# Shaping a nanobody against a class II aldolase/adducin domain

An arginine, long and positively charged, stands beside a phenylalanine on a helix of the target, a class II aldolase/adducin domain protein from Bacilli. The binder is a nanobody with three recognition loops, CDR1 to CDR3. Every structure here is computed, and every change in binding is predicted rather than measured.

Target sequence: MLYESERKDLCTVVKTMFDRFETNAAGGNVSVRINDDHIIMTPTLMSQQKLCDLTPYDILVVTMDEEIVEGDGKLTREINMHMACYKQNKKIGCVIHAHPRDSLFLQH

Starting nanobody: QVQLQESGGGLVQAGGSLRLSCAASGSISLILIMGWYRQAPGKQRELVAHSLGEAFTRYADSVKGRFTISRDNAKNTVYLQMNSLKPEDTAVYYCNAEQLLPSLKLEDYWGQGTQVTVSS

Folding the sequences together gives this model.
Amino acid sequence: MLYESERKDLCTVVKTMFDRFETNAAGGNVSVRINDDHIIMTPTLMSQQKLCDLTPYDILVVTMDEEIVEGDGKLTREINMHMACYKQNKKIGCVIHAHPRDSLFLQH
Amino acid sequence: QVQLQESGGGLVQAGGSLRLSCAASGSISLILIMGWYRQAPGKQRELVAHSLGEAFTRYADSVKGRFTISRDNAKNTVYLQMNSLKPEDTAVYYCNAEQLLPSLKLEDYWGQGTQVTVSS
Repeated sequence: MLYESERKDLCTVVKTMFDRFETNAAGGNVSVRINDDHIIMTPTLMSQQKLCDLTPYDILVVTMDEEIVEGDGKLTREINMHMACYKQNKKIGCVIHAHPRDSLFLQH
Repeated sequence: QVQLQESGGGLVQAGGSLRLSCAASGSISLILIMGWYRQAPGKQRELVAHSLGEAFTRYADSVKGRFTISRDNAKNTVYLQMNSLKPEDTAVYYCNAEQLLPSLKLEDYWGQGTQVTVSS
């Protein structure tokens, strides 16, 4: 499994957001820059129960060309926004897009 | 390490208002969640309000409609506007922040607290 530790940590972040706010809006779509070639990302169309119960296999490994390398699920329609952030600013390490329309960025 | 500094507490008459502020400083990465908790003597600490970013808020039922949380993410500061204060709002109010590190670890931070006393 590629990036198993990082994918586990992302599952924990998503669960924390869900537990604190008890809504799917808090667990929208989240991505993390792993290196120059890959990001990891939450899949789209997650049920409320799934947000509590993500596993590393649910976290997608995605190329900078928006191709899935590993993981079960579908890319969000928001993938273009995430990729634009990473391409525009190399210091951005994490993009969080919560519905409705709040975006948070983690920089080095 | 992140330090949280509360301000704005004090003594106020019932029906009055106070505004609490809490500023985060230090080694800041991404402060994901900021919020307010309170603890009255002999009671457990309870959630008052917290915010995910600037858009998502949650309130305890006892303060809905009277208290408003807001954030200024550029300043890493959270506010609590407290209106229509009641004696039962008397407590120490604690600022809380949860930071997401580049390692994806979550770290939890607390302020020292500020006393709010509401007299009848």

Numbering runs sequentially along each chain, not by an antibody scheme. All replacements are in the binder, and each design is built on the running best, initially the starting nanobody.

## Design 1: Glu98Gln, Leu104Phe

Do Glu98Gln and Leu104Phe make the binder less effective?

Prediction: Yes, less effective. In CDR3, Glu98 forms a salt bridge with target Arg20, while Leu104 rests against target Asp9 and Val32. The replacements remove a charge and add bulk, but the variant cannot be placed reliably, so its contacts offer no explanation.

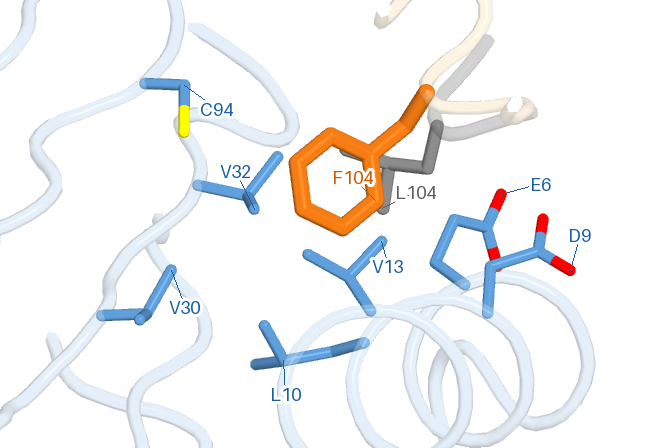
Leu104Phe near target Asp9 and Val32, with the old side chain gray, the new one orange and target residues blue. Dashes in these pictures mark polar contacts in a single prediction; the discussion ignores those that don't recur across predictions.

## Design 2: Leu52Phe, Glu54Gly, Leu104Phe

Would swapping the running best for this variant improve our hit?

Prediction: No, a large setback. In CDR2, Leu52 meets target Phe21 and the backbone of Glu54 hydrogen-bonds to target Asp102. Two bulky rings and a flexible glycine might disturb the fit, though the variant's position is again uncertain.

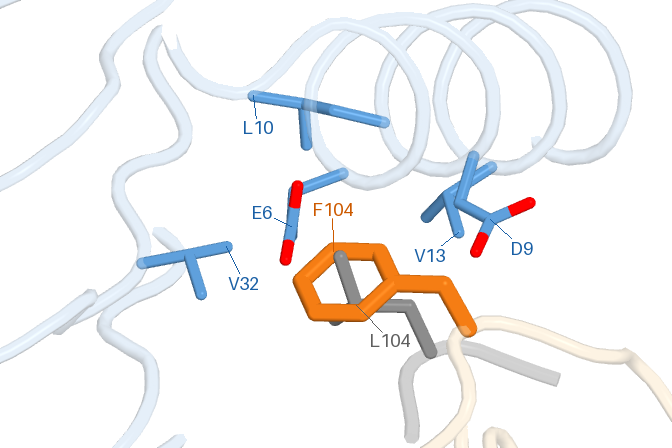
Leu104Phe, laid onto the earlier pose, near target Asp9 and Val32.

## Design 3: Leu100Asn, Leu106His

Is complex formation favoured or disfavoured by these replacements?

Prediction: Strongly disfavoured. In CDR3, binder Leu100 lies against target Leu106, and binder Leu106 against target Thr16. Polar substitutes probably suit these spots poorly, but no dependable pose emerges to show it.

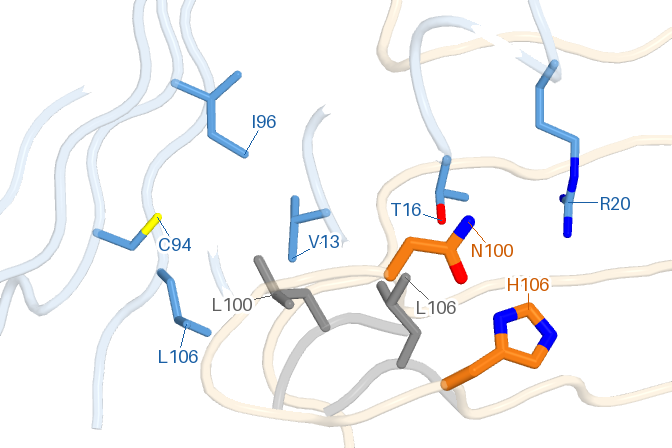
Leu100Asn and Leu106His, laid onto the earlier pose, near target Thr16 and Leu106.

## Design 4: Phe56Met, Glu98Ser

Do Phe56Met and Glu98Ser make the binder less effective?

Prediction: No, more effective. CDR2's Phe56 contacts target Ala25, Ala98, His99 and Pro100; the more pliable methionine settles against target Phe21, Ala25 and Ala26. Ser98 trades the salt bridge to target Arg20 for a hydrogen bond, while binder Asp108 takes over the charge pairing and binder Arg58 reaches target Phe21. Either replacement may be responsible, and both carry forward.

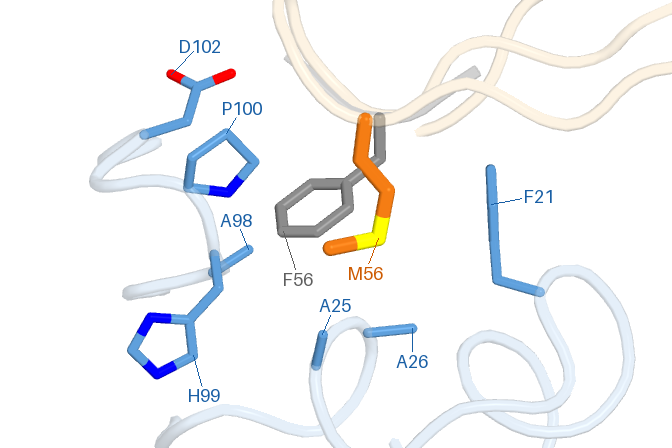
Phe56Met among target Phe21, Ala25, Ala26 and His99.

## Design 5: Ser29Phe, Glu54Lys

Would adopting this variant improve our hit?

Prediction: Yes, an improvement. In CDR1, Ser29 grazes target Leu106, and phenylalanine only brushes that residue and target Gln107. Lys54 keeps the backbone hydrogen bond to target Asp102. A positive charge may suit that acidic neighbour, but the contacts change too little to explain the gain. Both replacements join the running best.

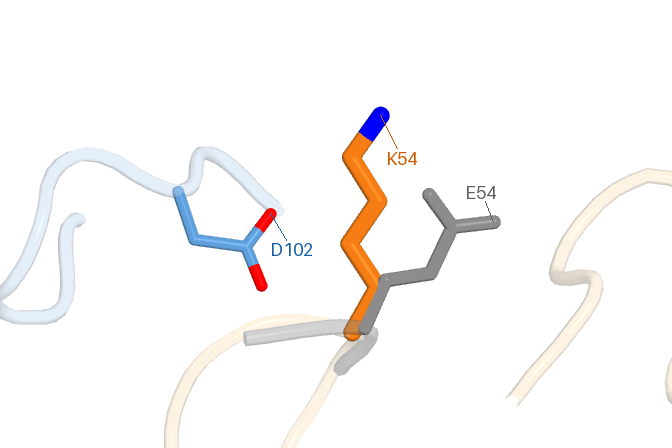
Glu54Lys beside target Asp102.

## Design 6: Lys54Ile, Leu101Gly

Do these replacements favour or disfavour the complex?

Prediction: They strongly disfavour it. Ile54 retains the backbone bond to target Asp102, and CDR3's position 101 stays marginal. Elsewhere, binder Leu52, Met56 and Leu100 lose target Met17, Thr23 and Leu106, respectively. Glycine may loosen CDR3, or the lost charge may matter.

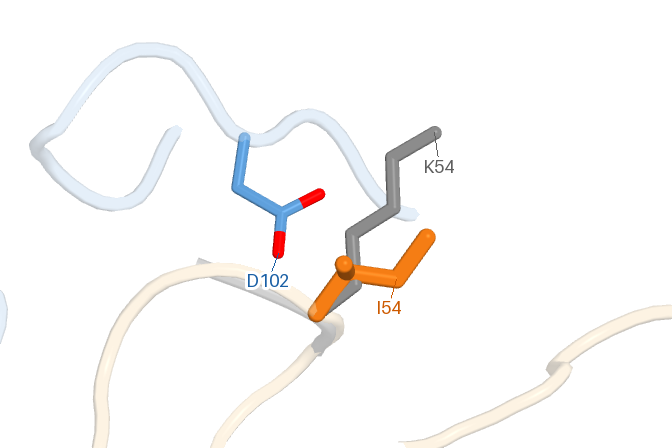
Lys54Ile beside target Asp102.

## Design 7: Ile33Pro, Arg58His

Do Ile33Pro and Arg58His leave the binder less effective?

Prediction: Yes, far less effective. CDR1's Ile33 covers target Arg20 and Phe21. CDR2's Arg58 hydrogen-bonds to the backbone of target Arg20, leans on Phe21 and forms a salt bridge with Glu22. The variant docks differently, with Pro33 at target Leu106 and His58 at target His108, suggesting that the shorter residues cannot sustain the original network.

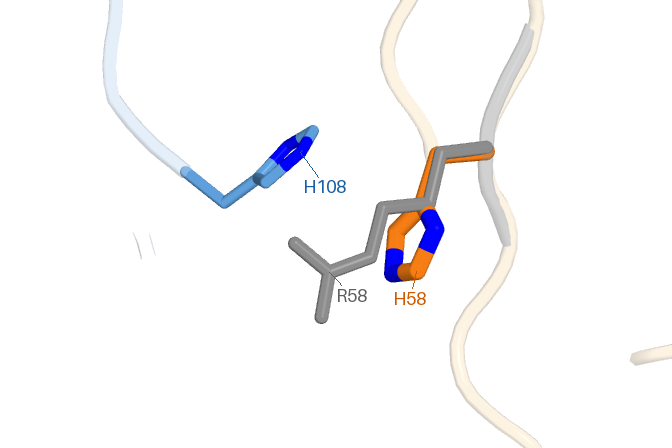
Arg58His near target His108, with the old binder laid onto the new pose.

## Design 8: His50Val, Ser98Gln, Leu106Val

Would trading the running best for this variant improve our hit?

Prediction: No, a major setback. CDR2's His50 and CDR3's Ser98 engage target Arg20, and binder Leu106 meets target Val13 and Thr16. The variant adopts another orientation: Val50 finds target His108, Gln98 the backbone of target Gln107, and Val106 target Leu106. These contacts apparently compensate poorly for those abandoned.

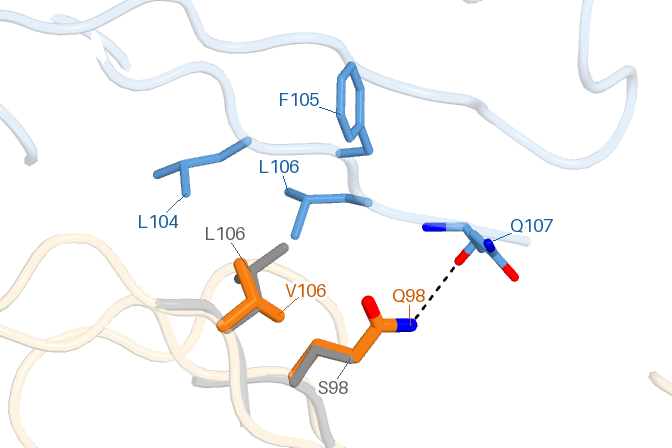
Leu106Val and Ser98Gln near target Leu106 and Gln107, with the old binder laid onto the new pose.

## Design 9: Leu30Asn, Leu101Val, Leu104Ile

Is complex formation favoured or disfavoured by this trio?

Prediction: Disfavoured. CDR1's Leu30 contacts target Leu104 and Leu106; asparagine keeps only the latter but hydrogen-bonds to the backbone of target Phe105. Binder Ile104 adds target Leu10 to its neighbours, and Val101 has no lasting contact. Putting a polar group on a hydrophobic strand may outweigh the additions.

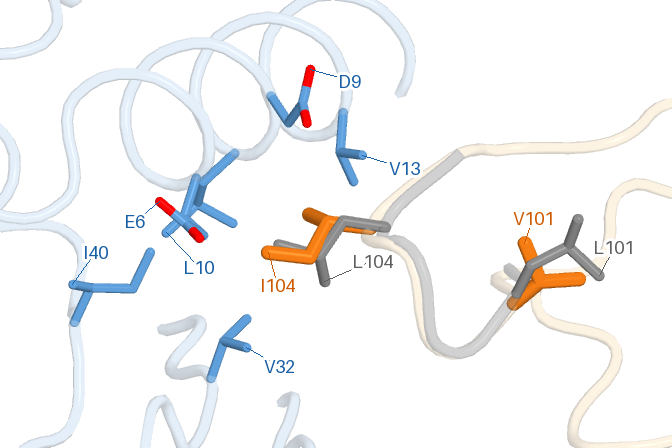
Leu104Ile and Leu101Val, with target Asp9, Leu10 and Val32.

## Design 10: His50Glu, Lys54Gln, Leu101Val

Do these replacements make the binder less effective?

Prediction: Yes, less effective. Glu50 turns histidine's contact with target Arg20 into a salt bridge and still meets target Phe21. Gln54 keeps its backbone bond and Val101 stays marginal, but binder Met56 loses target Ala25 and Ala26. The new bridge may not repay the cost of burying an acid beside an aromatic ring.

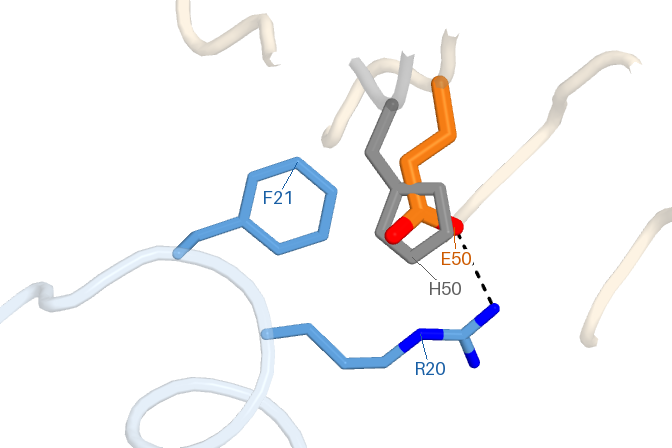
His50Glu beside target Arg20 and Phe21.

## Design 11: Leu30Met, Met56Ala

Would switching to this variant improve our hit?

Prediction: No, a large setback. Met30 extends leucine's reach to target Ile96 and Phe105. However, where Met56 nestles against target Phe21, Thr23, Ala25 and Ala26, alanine merely skims Phe21 and His99, and binder Arg58 loses its salt bridge. Emptying this patch is the likelier cause.

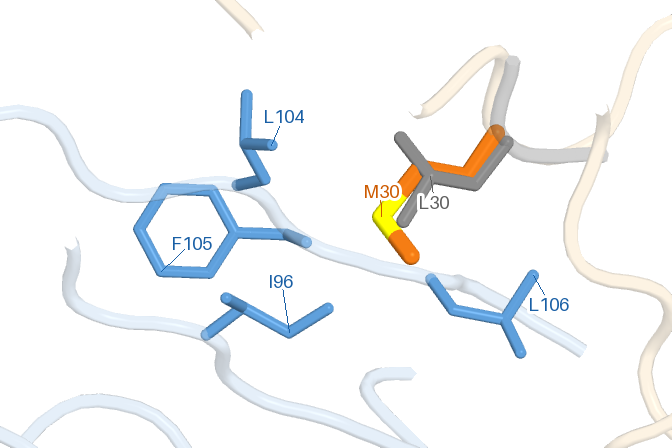
Leu30Met against target Ile96, Leu104, Phe105 and Leu106.

## Design 12: Phe29Leu, Leu30His

Is the complex favoured or disfavoured by this pair?

Prediction: Strongly disfavoured. Leu29 gives up phenylalanine's faint contacts, and His30 keeps target Leu106 but loses target Leu104. Binder Leu52 also parts from target Met17. As with asparagine, a polar residue at 30 may suit this strand poorly.

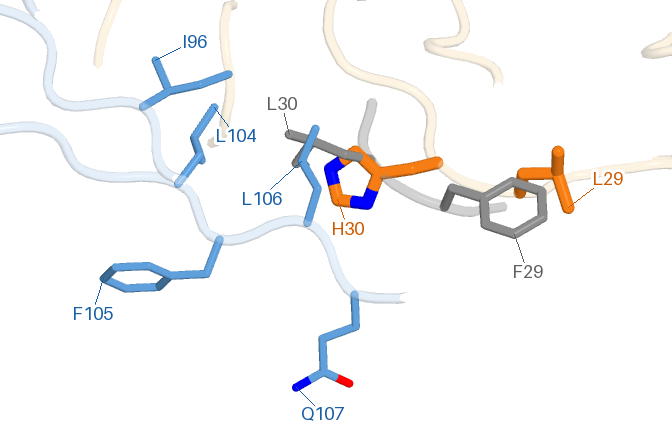
Leu30His and Phe29Leu near target Leu104, Leu106 and Gln107.

## Design 13: His50Asp, Arg58Lys, Leu104Gly

Do these replacements render the binder less effective?

Prediction: Yes, much less effective. The pose slips and none of the new residues holds a contact, so positions 50 and 58 release target Arg20 and Phe21, and binder position 104 releases target Glu6, Asp9 and Val32. Lysine preserves arginine's charge but lacks its flat, hydrogen-bonding head, which may contribute.

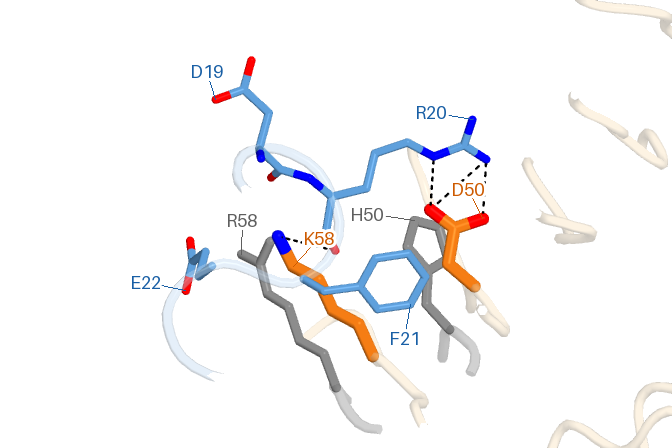
Arg58Lys and His50Asp near target Arg20, Phe21 and Glu22.

## Design 14: Phe29Asp, Leu52Ile, Leu101Phe

Would this variant be a better hit than the running best?

Prediction: No, a severe setback. Leu52 fits against target Met17, Phe21 and Ala26, while binder positions 29 and 101 only graze the target. Isoleucine's earlier branch or aspartate's charge could be unwelcome, but the model is too uncertain to tell.

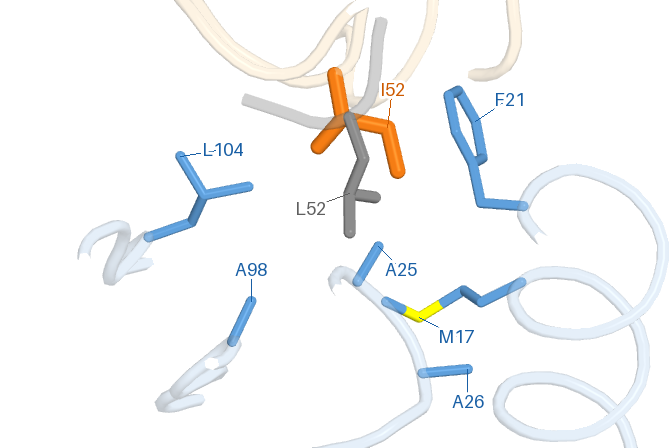
Leu52Ile near target Met17, Phe21 and Ala26.

## Design 15: His50Leu, Gln99Glu, Leu101Val

Is complex formation favoured or disfavoured by these replacements?

Prediction: Favoured. Leu50 inherits histidine's contacts with target Arg20 and Phe21, and plausibly suits the arginine's hydrocarbon stem and the ring better. Binder position 99 stays clear of the target, 101 remains marginal, and binder Leu30 loses target Leu104. No replacement is tested alone, and all three carry forward.

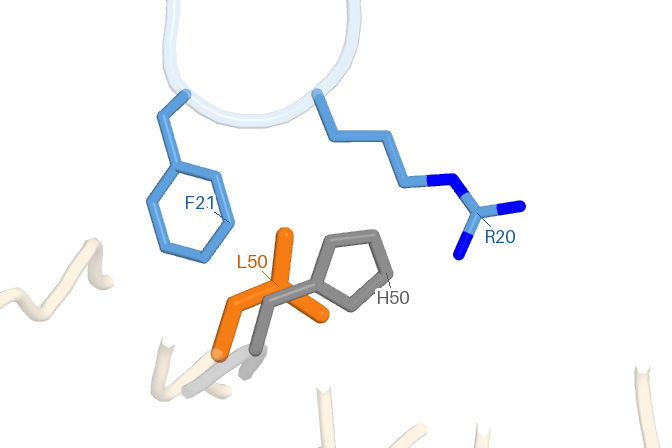
His50Leu beside target Arg20 and Phe21.

## Design 16: Ser51Thr, Ala55Pro

Do Ser51Thr and Ala55Pro make the binder less effective?

Prediction: Yes, less effective. In CDR2, position 51 brushes target Phe21 either way. Ala55 touches target Pro100 and bonds through its backbone to target Asp102; proline, lacking an amide hydrogen, simply rests against Asp102. Binder Lys54 loses its backbone bond too, and these losses probably explain the decline.

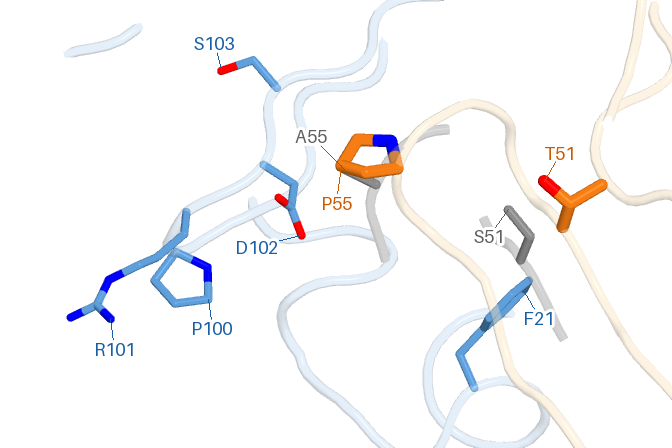
Ala55Pro and Ser51Thr near target Phe21, Pro100 and Asp102.

## Design 17: Ser51Thr, Arg58Phe

Would exchanging the running best for this variant improve our hit?

Prediction: No, a large setback. Position 51 contributes little contact, whereas phenylalanine cannot reproduce Arg58's hydrogen bond to target Arg20 or salt bridge with target Glu22. That makes position 58 the main suspect, though no trustworthy pose supports the inference.

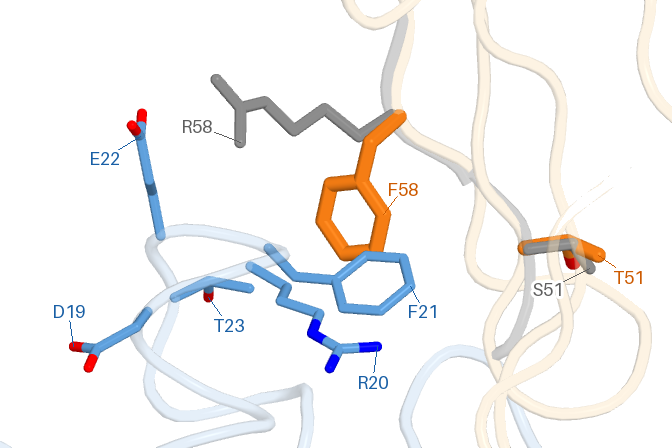
Arg58Phe and Ser51Thr, laid onto the earlier pose, near target Arg20, Phe21 and Glu22.

## Design 18: Ile33Val, Ser98Thr

Does this pair favour or disfavour complex formation?

Prediction: It strongly disfavours it. Val33, a carbon shorter, keeps target Phe21 but loses target Arg20, while Thr98 preserves serine's hydrogen bond to that arginine. The fit here may be exacting, although such modest contact changes hardly explain so large a drop.

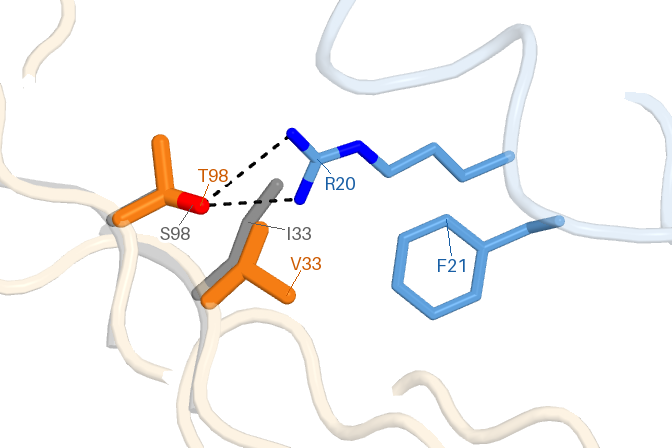
Ile33Val and Ser98Thr beside target Arg20 and Phe21.

## Design 19: Phe29Ser, Leu104Gly

Do Phe29Ser and Leu104Gly render the binder less effective?

Prediction: Yes, far less effective. Phe29 by now sits firmly against target Leu106, which serine only grazes. Glycine surrenders leucine's hold on target Asp9 and Val32, and binder Ile33 loses target Arg20. Removing hydrophobic bulk from two loops probably loosens the interface.

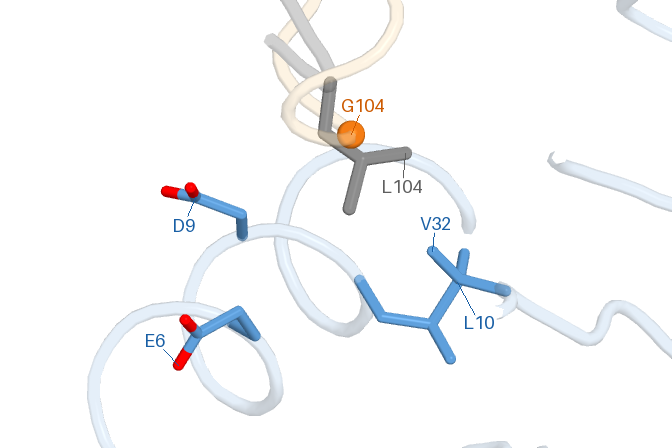
Leu104Gly near target Asp9, Leu10 and Val32.

## What this target wants

Design 15 is the overall best, combining Ser29Phe, His50Leu, Glu54Lys, Phe56Met, Glu98Ser, Gln99Glu and Leu101Val. Its interface is confidently modelled, and its predicted binding is far better than at the start.

Final nanobody: QVQLQESGGGLVQAGGSLRLSCAASGSIFLILIMGWYRQAPGKQRELVALSLGKAMTRYADSVKGRFTISRDNAKNTVYLQMNSLKPEDTAVYYCNASELVPSLKLEDYWGQGTQVTVSS

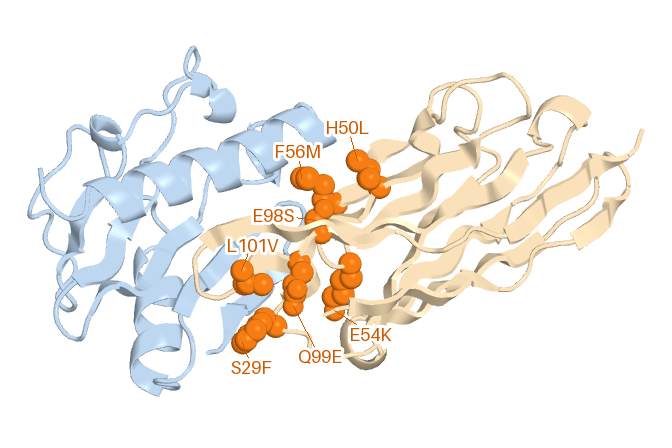
The final complex, with the target pale blue, the binder pale orange and side chains that differ from the start as orange spheres.

Since replacements always come in groups, preferences at single positions are inferences. The predictions favour surrounding target Arg20 and Phe21 with hydrophobic side chains, namely binder Ile33 and Leu50, with Leu52 and Met56 covering the ring and nearby target Ala26. Polar partners complete the centre: a small serine at binder position 98 and Asp108 for target Arg20, and Arg58 for that arginine's backbone and target Glu22.

Around this centre, they favour nonpolar residues at binder positions 29, 30 and 100 against target Leu106, and leucines at binder positions 104 and 106 against target Val32 and Thr16, with binder Lys105 pairing with target Asp9. Target Asp102 is best met by the backbone of binder positions 54 and 55, perhaps helped by lysine at 54.

Designs are predicted to suffer when they replace binder Arg58, shorten Ile33 or Met56, or put proline at 55, an acid at 50, a polar residue at 30, or glycine or phenylalanine at 104. A new salt bridge or hydrogen bond does not by itself ensure a predicted gain, especially when hydrophobic fit is lost along the way.